Substitutions in a nanobody against a LAGLIDADG homing endonuclease protein

How can a binder cover a surface where nonpolar side chains lie among charged ones? Burying nonpolar atoms is favorable, but any charge or backbone group stripped of water needs a new partner. That is the problem posed by a patch of helix and loop on the target, a homing endonuclease LAGLIDADG domain-containing protein from Candidatus Pacearchaeota.

The target sequence, which may be one domain of the protein: MKLKPSAKMKRRYLLIRGGKKDIENAILDYIGILGWANSSPYFVGQKGKEWILAVNRKELDRVKASFAVYPEKIEVIKVSGTLRGIK

The starting binder, a nanobody (VHH): QVQLVESGGALVQPGGSLRLSCAASGFTDSTRVMRWYRQAPGKEREWVAGINWRSGKKLYEDSVKGRFTISRDDARNTVYLQMNSLKPEDTAVYYCAKITDIGPGRVETYWGQGTQVTVSS

Co-folded model of the target and the binder:
């Protein structure tokens, strides 16, 4: 398999209300270590009490589902294709 | 037709105990998680406890940790909230929520009607 050029990986940015550890645990609990690698989650920063998380666009729905089924609901406030759209 | 029905809410004295039940009926989709929420007068609904159905993982809001226990009965399709050492601040309408799997990466949330818990001398 030929990897897409890394510069072509499309990301989505999520503004998330929830603890950083809870966000990580939710993703790992739902889609596992392979799913973590495929979604490539990266915490870009924090806006008040919310976290800005970047993920692979192709895995956005699975990441959102992870938050919905965590025993505490992790709330996705906003999703954007750009970091500017989050801030 | 799907239904969630909470029961067990009552008036109790501080320090008392109650057990809430949330019975689910009519569901054909797989349960992913069940949660308890509560809403006090003039306040926003807040999460209290949850249980992941598949793994059995339980989490609690900090103010109820050690006092409340969530549990389930798979055969009866029911979740419980055992509430011990009740305080006046626990007074609220308690709601259960059921999150079901409706497709790849998709879930649906269902709410019950609520049951009133009042902790007062």
């Amino acid at each position: 398999m030929k990897l897409k050029p890394s510069a072509k990986m499309k990301r989505r940015y999520l503004l998330i209300r929830g603890g950083k550890k809870d966000i990580e645990n939710a993703i790992l609990d739902y889609i596992g270590i392979l799913g973590w690698a495929n979604s490539s989650p990266y915490f870009v920063g924090q806006k008040g009490k919310e976290w800005i998380l970047a993920v692979n666009r192709k895995e956005l729905d699975r990441v959102k589902a992870s938050f919905a089924v965590y025993p505490e609901k992790i709330e996705v406030i906003k999703v954007s294709g750009t970091l500017r759209g989050i801030k | 037709q799907v239904q969630l029905v909470e029961s067990g809410g009552a008036l109790v004295q501080p320090g008392g105990s109650l057990r809430l039940s949330c019975a689910a009926s009519g569901f054909t989709d797989s349960t992913r998680v069940m949660r308890w929420y509560r809403q006090a007068p003039g306040k926003e609904r807040e999460w209290v406890a949850g249980i992941n159905w598949r793994s059995g993982k339980k989490l609690y809001e900090d103010s109820v940790k050690g006092r409340f226990t969530i549990s389930r009965d798979d055969a009866r399709n029911t979740v419980y909230l055992q509430m011990n050492s009740l305080k006046p601040e626990d007074t609220a309408v308690y709601y259960c929520a059921k999150i079901t799997d409706i497709g790849p990466g998709r879930v649906e949330t269902y709410w019950g009607q609520g049951t009133q818990v009042t902790v007062s001398s």

All structures and outcomes here are computed rather than measured, and real binding may differ. Residues are numbered sequentially along each chain, not by an antibody scheme. Substitutions are always in the binder, and each variant is built on and compared with the best design so far.

1. Binder L59, in CDR2, rests against target Y70 and P71. What does L59→I do? The variant is a poorer predicted binder than the starting design, and the model cannot place it reliably. Isoleucine is as large as leucine but branches nearer the backbone, so shape probably matters here as well as nonpolar character.

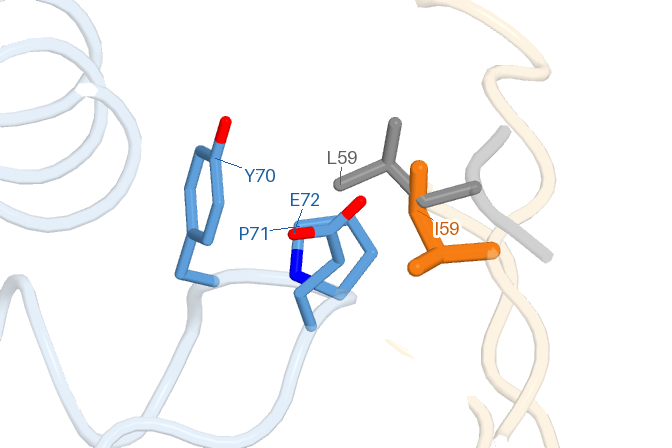
L59→I beside target Y70, P71 and E72, with the old side chain gray, the new one orange and target residues blue. In every panel, a dashed line is a polar contact in that particular model; the text goes by what most predictions agree on, which may be fewer bonds.

2. Binder R35, in CDR1, hydrogen-bonds to the backbone of target A68, Y70 and P71 and lies against P71 and K73. Binder G105, in CDR3, grazes target Y30, D61 and A65. How does R35→L + G105→S fare? It is expected to reduce affinity, and no dependable pose emerges. Leucine's side chain cannot donate hydrogen bonds, a plausible cause, though the two substitutions are not tested separately.

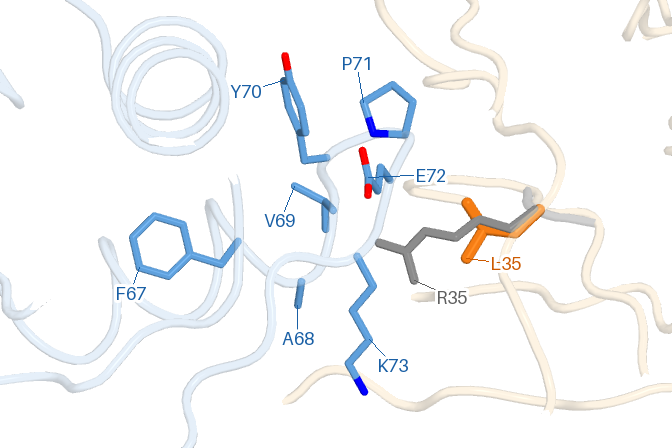
R35→L, laid onto the earlier design's pose, with target residues F67 through K73.

3. What if L59→S puts a small polar residue where leucine meets target Y70 and P71? By the model, this variant is less likely to bind, and its position on the target is uncertain. Serine presumably offers too little nonpolar surface to cover the tyrosine and proline rings.

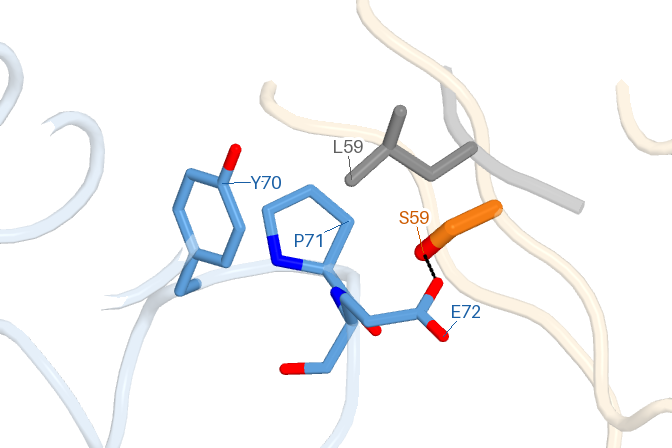
L59→S with target Y70, P71 and E72.

4. In CDR2, K57 forms a salt bridge with target D29 and a hydrogen bond to Y70, while binder L59 contacts target Y70 and P71. What follows from K57→G + L59→P? The modelled interface deteriorates, leaving no trustworthy contacts to inspect. Glycine removes the charge, and proline restricts the backbone while displacing leucine; either could be responsible.

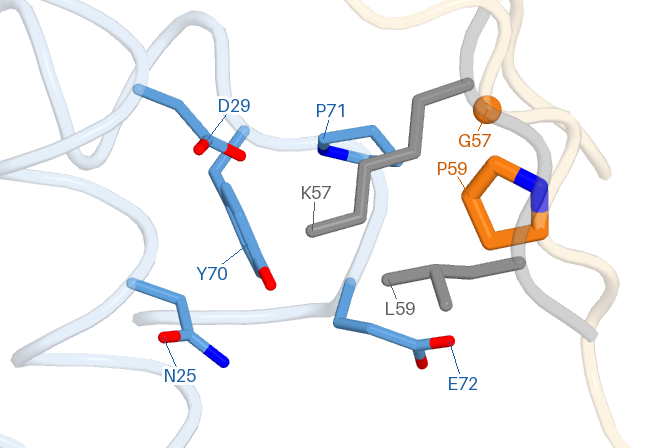
K57→G + L59→P with target N25, D29, Y70, P71 and E72.

5. Binder V33, in CDR1, sits against target V69, and binder K57 pairs with target D29 and Y70. Do aromatic rings, V33→F + K57→F, suit these places? The variant is inferior by the score and has no settled pose. A ring may crowd position 33, and phenylalanine at 57 cannot form a salt bridge, but the share of each is unknown.

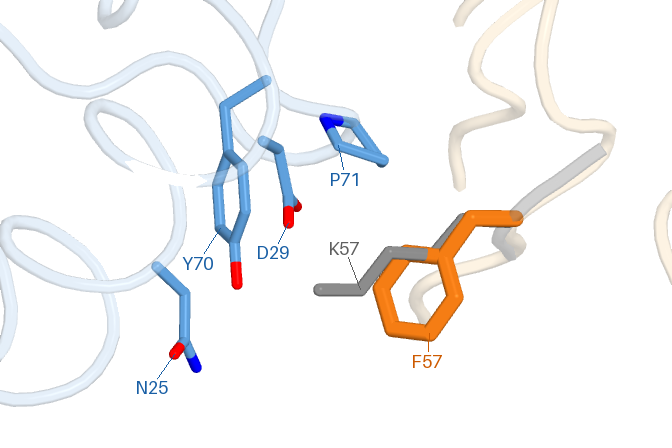
K57→F, superimposed on the earlier design's pose, with target N25, D29, Y70 and P71.

6. Binder R32, in CDR1, leans on target Y30 and V69, and binder L59 on target Y70 and P71. What is the effect of R32→Y + L59→S? A poorer predicted binder results, without a reliable placement. L59→S is unfavorable alone, so this says little about tyrosine at 32. The starting design remains the best so far.

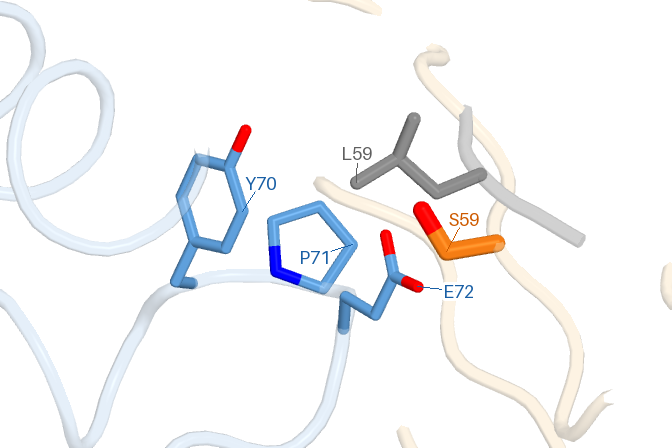
The L59→S substitution of this pair, with target Y70, P71 and E72.

7. Neither T100 nor D101, in CDR3, keeps a steady contact with the target. Does T100→D + D101→A matter? The modelled interface improves, and both substitutions are carried forward. D100 still makes no steady contact and A101 only brushes target Y30, but binder V107 now settles against target A68. Moving the negative charge by one position may change how CDR3 lies, since the new residues' own contacts explain little.

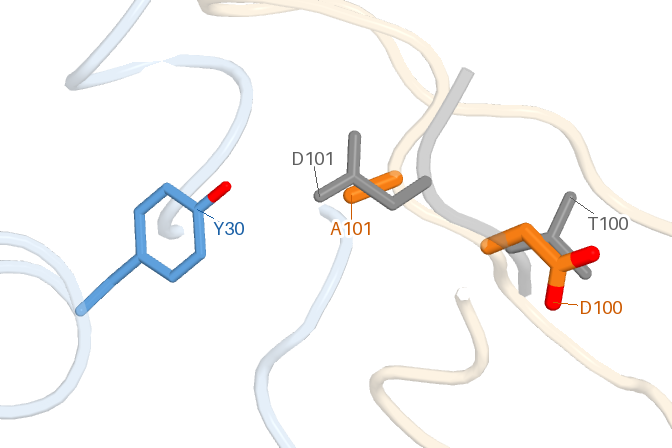
T100→D + D101→A with target Y30.

8. Binder N52, in CDR2, lightly touches target V69 and P71, and binder I99, in CDR3, just reaches target A68 and V69. How does N52→V + I99→V compare? It is far less likely to bind, by the model, which finds no convincing pose. Losing the amide at 52 or shortening the side chain at 99 might unsettle the binding loops, but such light contacts do not explain so large an effect.

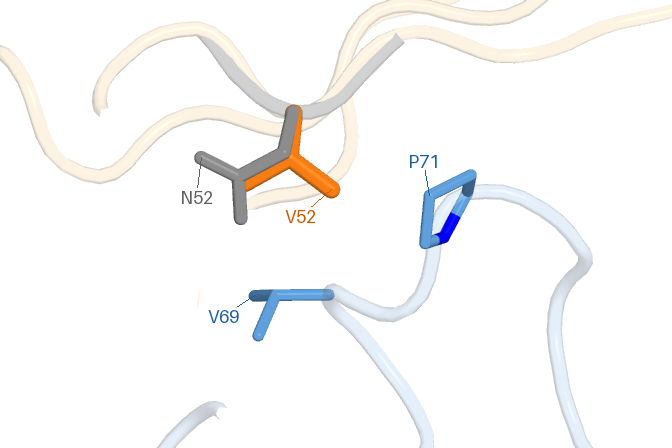
N52→V, overlaid on the earlier design's pose, with target V69 and P71.

9. Can glutamine, through L59→Q, take leucine's place against target Y70 and P71? The substitution is expected to reduce affinity sharply, and the new contacts cannot be assigned. Glutamine has ample length, so the likely difficulty is a polar amide where the rings favor a nonpolar partner of leucine's shape.

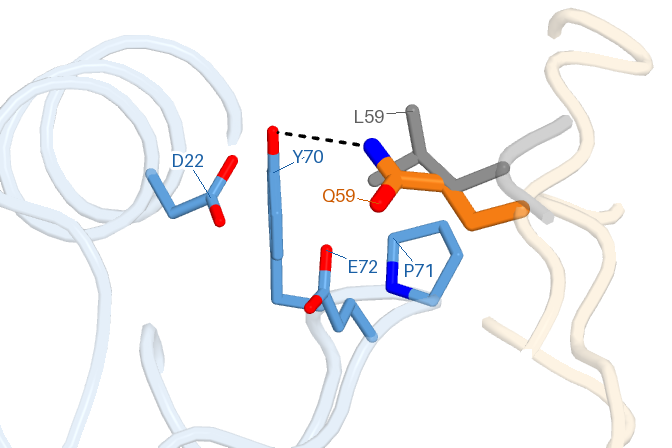
L59→Q with target D22, Y70, P71 and E72.

10. V33→I adds one carbon to the side chain that meets target V69. What happens? The variant is far inferior by the score, with no dependable arrangement on the target. The chemistry is almost unchanged, which suggests that valine already fills the available space.

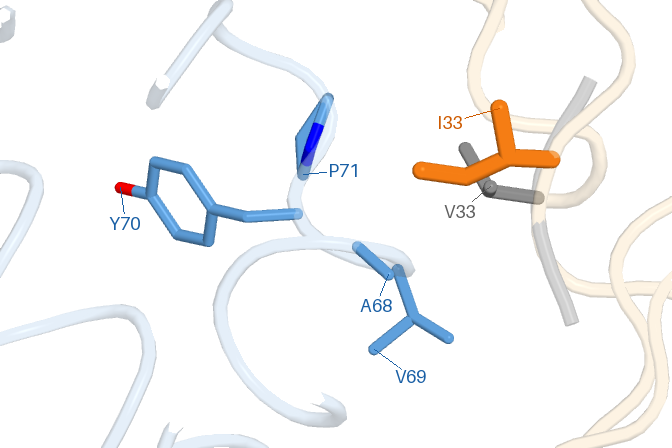
V33→I with target A68, V69, Y70 and P71.

11. What about V33→M, which replaces the same valine against target V69 with a flexible, unbranched chain? This is a much poorer predicted binder, and its pose is uncertain. Flexibility does not appear to compensate for added length. Every replacement tried here is larger than valine, so crowding would fit them all.

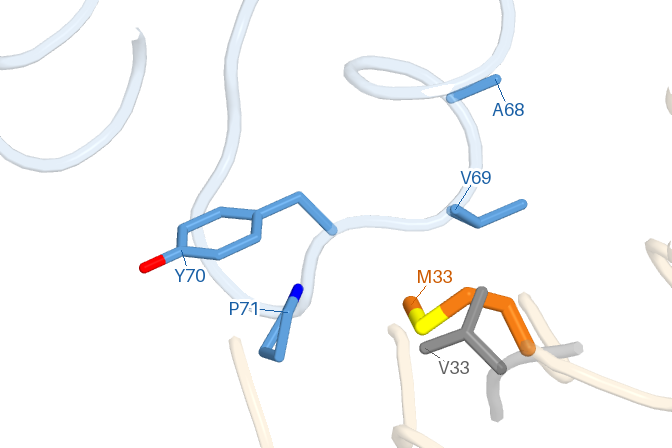
V33→M with target A68, V69, Y70 and P71.

12. Binder R35 hydrogen-bonds to the target backbone at A68, Y70 and P71, and binder K57 pairs with target D29. How does R35→H + K57→R turn out? The modelled interface deteriorates severely, and no reliable pose remains. Histidine is shorter than arginine and mostly neutral, so it may fail to reach the backbone carbonyls. Arginine at 57 keeps the charge but adds bulk, and could also contribute.

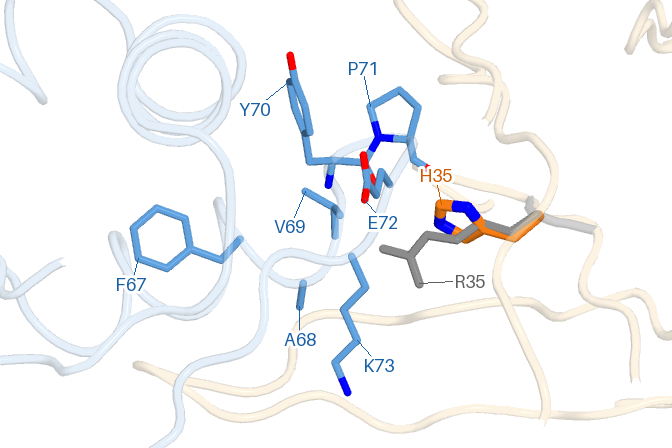
R35→H, laid onto the earlier design's pose, with target residues F67 through K73.

13. Binder G105 skims the helical target residues D61, R62 and A65. What does G105→K bring? It is expected to enhance affinity, and the variant becomes the best design so far. K105 lies against target D61 and R62, although R62 shares its positive charge. The backbones of binder G103 and P104 also gain hydrogen bonds to target Y30. The added contacts and the nearby negative charge of D61 probably outweigh the repulsion.

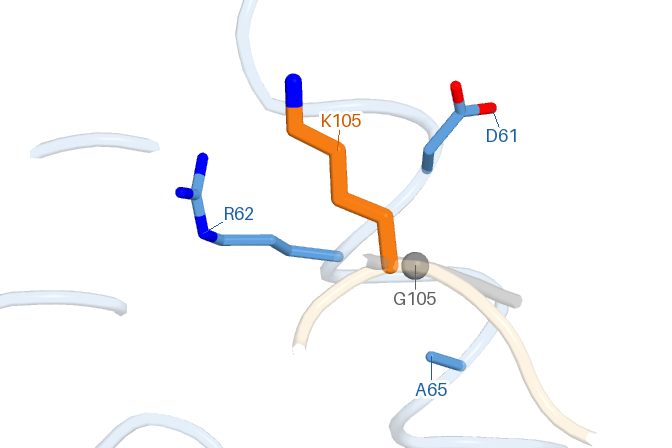
G105→K with target D61, R62 and A65.

14. Binder R32 contacts target Y30 and V69, while binder V107 now covers target A65 and A68. What comes of R32→K + V107→N? By the model, binding becomes much less likely, and the variant cannot be positioned with confidence. Asparagine may be too polar for the alanine methyl groups, or lysine may lack the broad, flat end that arginine offers. The pair does not distinguish these explanations.

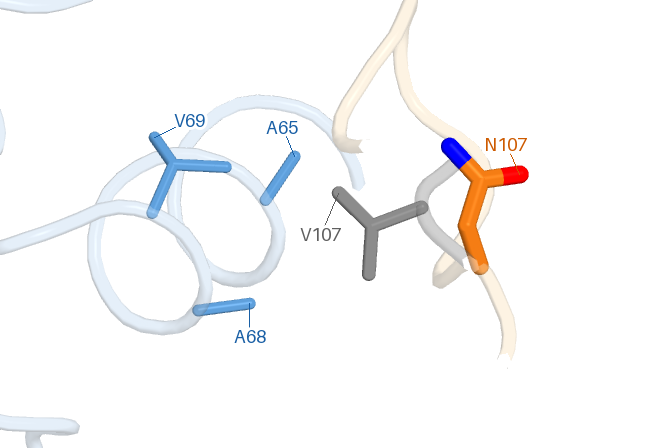
V107→N, superimposed on the earlier design's pose, with target A65, A68 and V69.

15. Binder S55, in CDR2, has no lasting target contact, and the backbone of binder G103, in CDR3, hydrogen-bonds to target Y30. Where does S55→N + G103→T rank? It is superior by the score, and both substitutions are kept. N55 grazes target D29, while T103 has no steady contact. Binder P104 gives up its hydrogen bond to Y30 and rests on target D61 and R62. Binder K105 loses both its contact with R62 and the close approach of like charges. A shift of CDR3 that eases this repulsion may be the reason, though neither substitution can be credited alone.

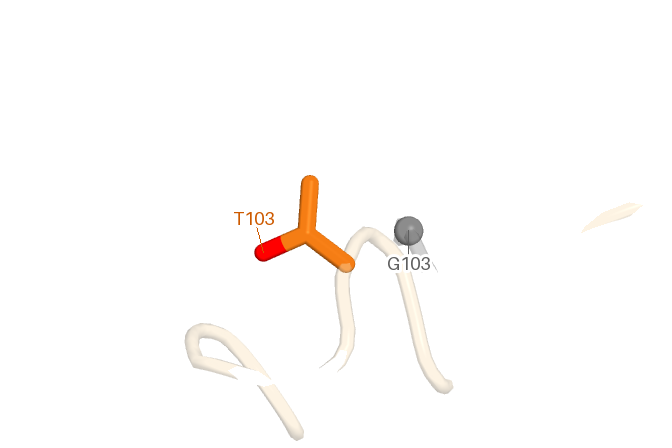
G103→T, with no target residue close enough to be drawn.

16. With these changes in place, binder L59 still lies against target Y70 and P71. What does L59→S do in this setting? It gives a poorer predicted binder and is not kept. S59 makes only glancing contact with target P71 and E72, and binder R35 no longer rests against P71. Leucine therefore seems both to cover the rings and to help seat a neighboring part of the interface.

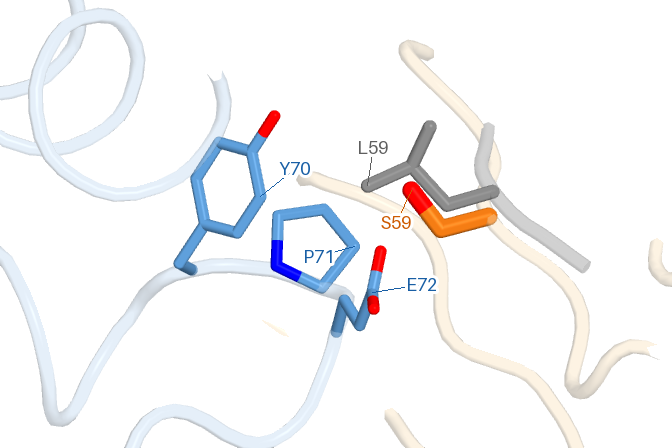
L59→S in this variant, with target Y70, P71 and E72.

The best design overall is variant 15, which carries S55→N + T100→D + D101→A + G103→T + G105→K. It is a far better predicted binder than the starting design, and its interface is modelled with confidence.

Its sequence: QVQLVESGGALVQPGGSLRLSCAASGFTDSTRVMRWYRQAPGKEREWVAGINWRNGKKLYEDSVKGRFTISRDDARNTVYLQMNSLKPEDTAVYYCAKIDAITPKRVETYWGQGTQVTVSS

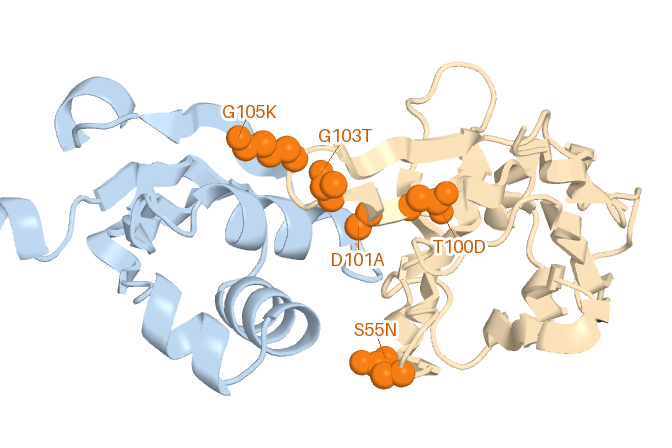
The whole final complex, with the target pale blue, the binder pale orange and the side chains that differ from the start as orange spheres.

The predictions favor a binder that fits closely around target A68 through K73, where helix gives way to loop. Binder R35 supplies a long hydrogen-bond donor to the target backbone, and framework W47, never varied, hydrogen-bonds to the backbone of target P71. Position 33 favors valine's compact nonpolar side chain against target V69 and P71, and position 59 favors leucine against Y70 and P71. Around this core, binder K57 offers a positive charge to target D29, binder R32 covers target Y30 and V69, and binder I99 meets V69. The evidence is firmest for positions 33 and 59, because the others that vary do so only in pairs.

Along the target helix, the predictions favor a CDR3 that places P104 against target D61 and R62, and nonpolar V107 over target A65 and A68. They also favor lysine at 105, which forms a salt bridge with target D61 in the final design. Every predicted gain includes a CDR3 substitution and leaves the core residues intact. The predictions argue against enlarging binder V33 or making L59 polar or differently branched and, less certainly, against shortening R35, removing the charge of K57 or making V107 polar.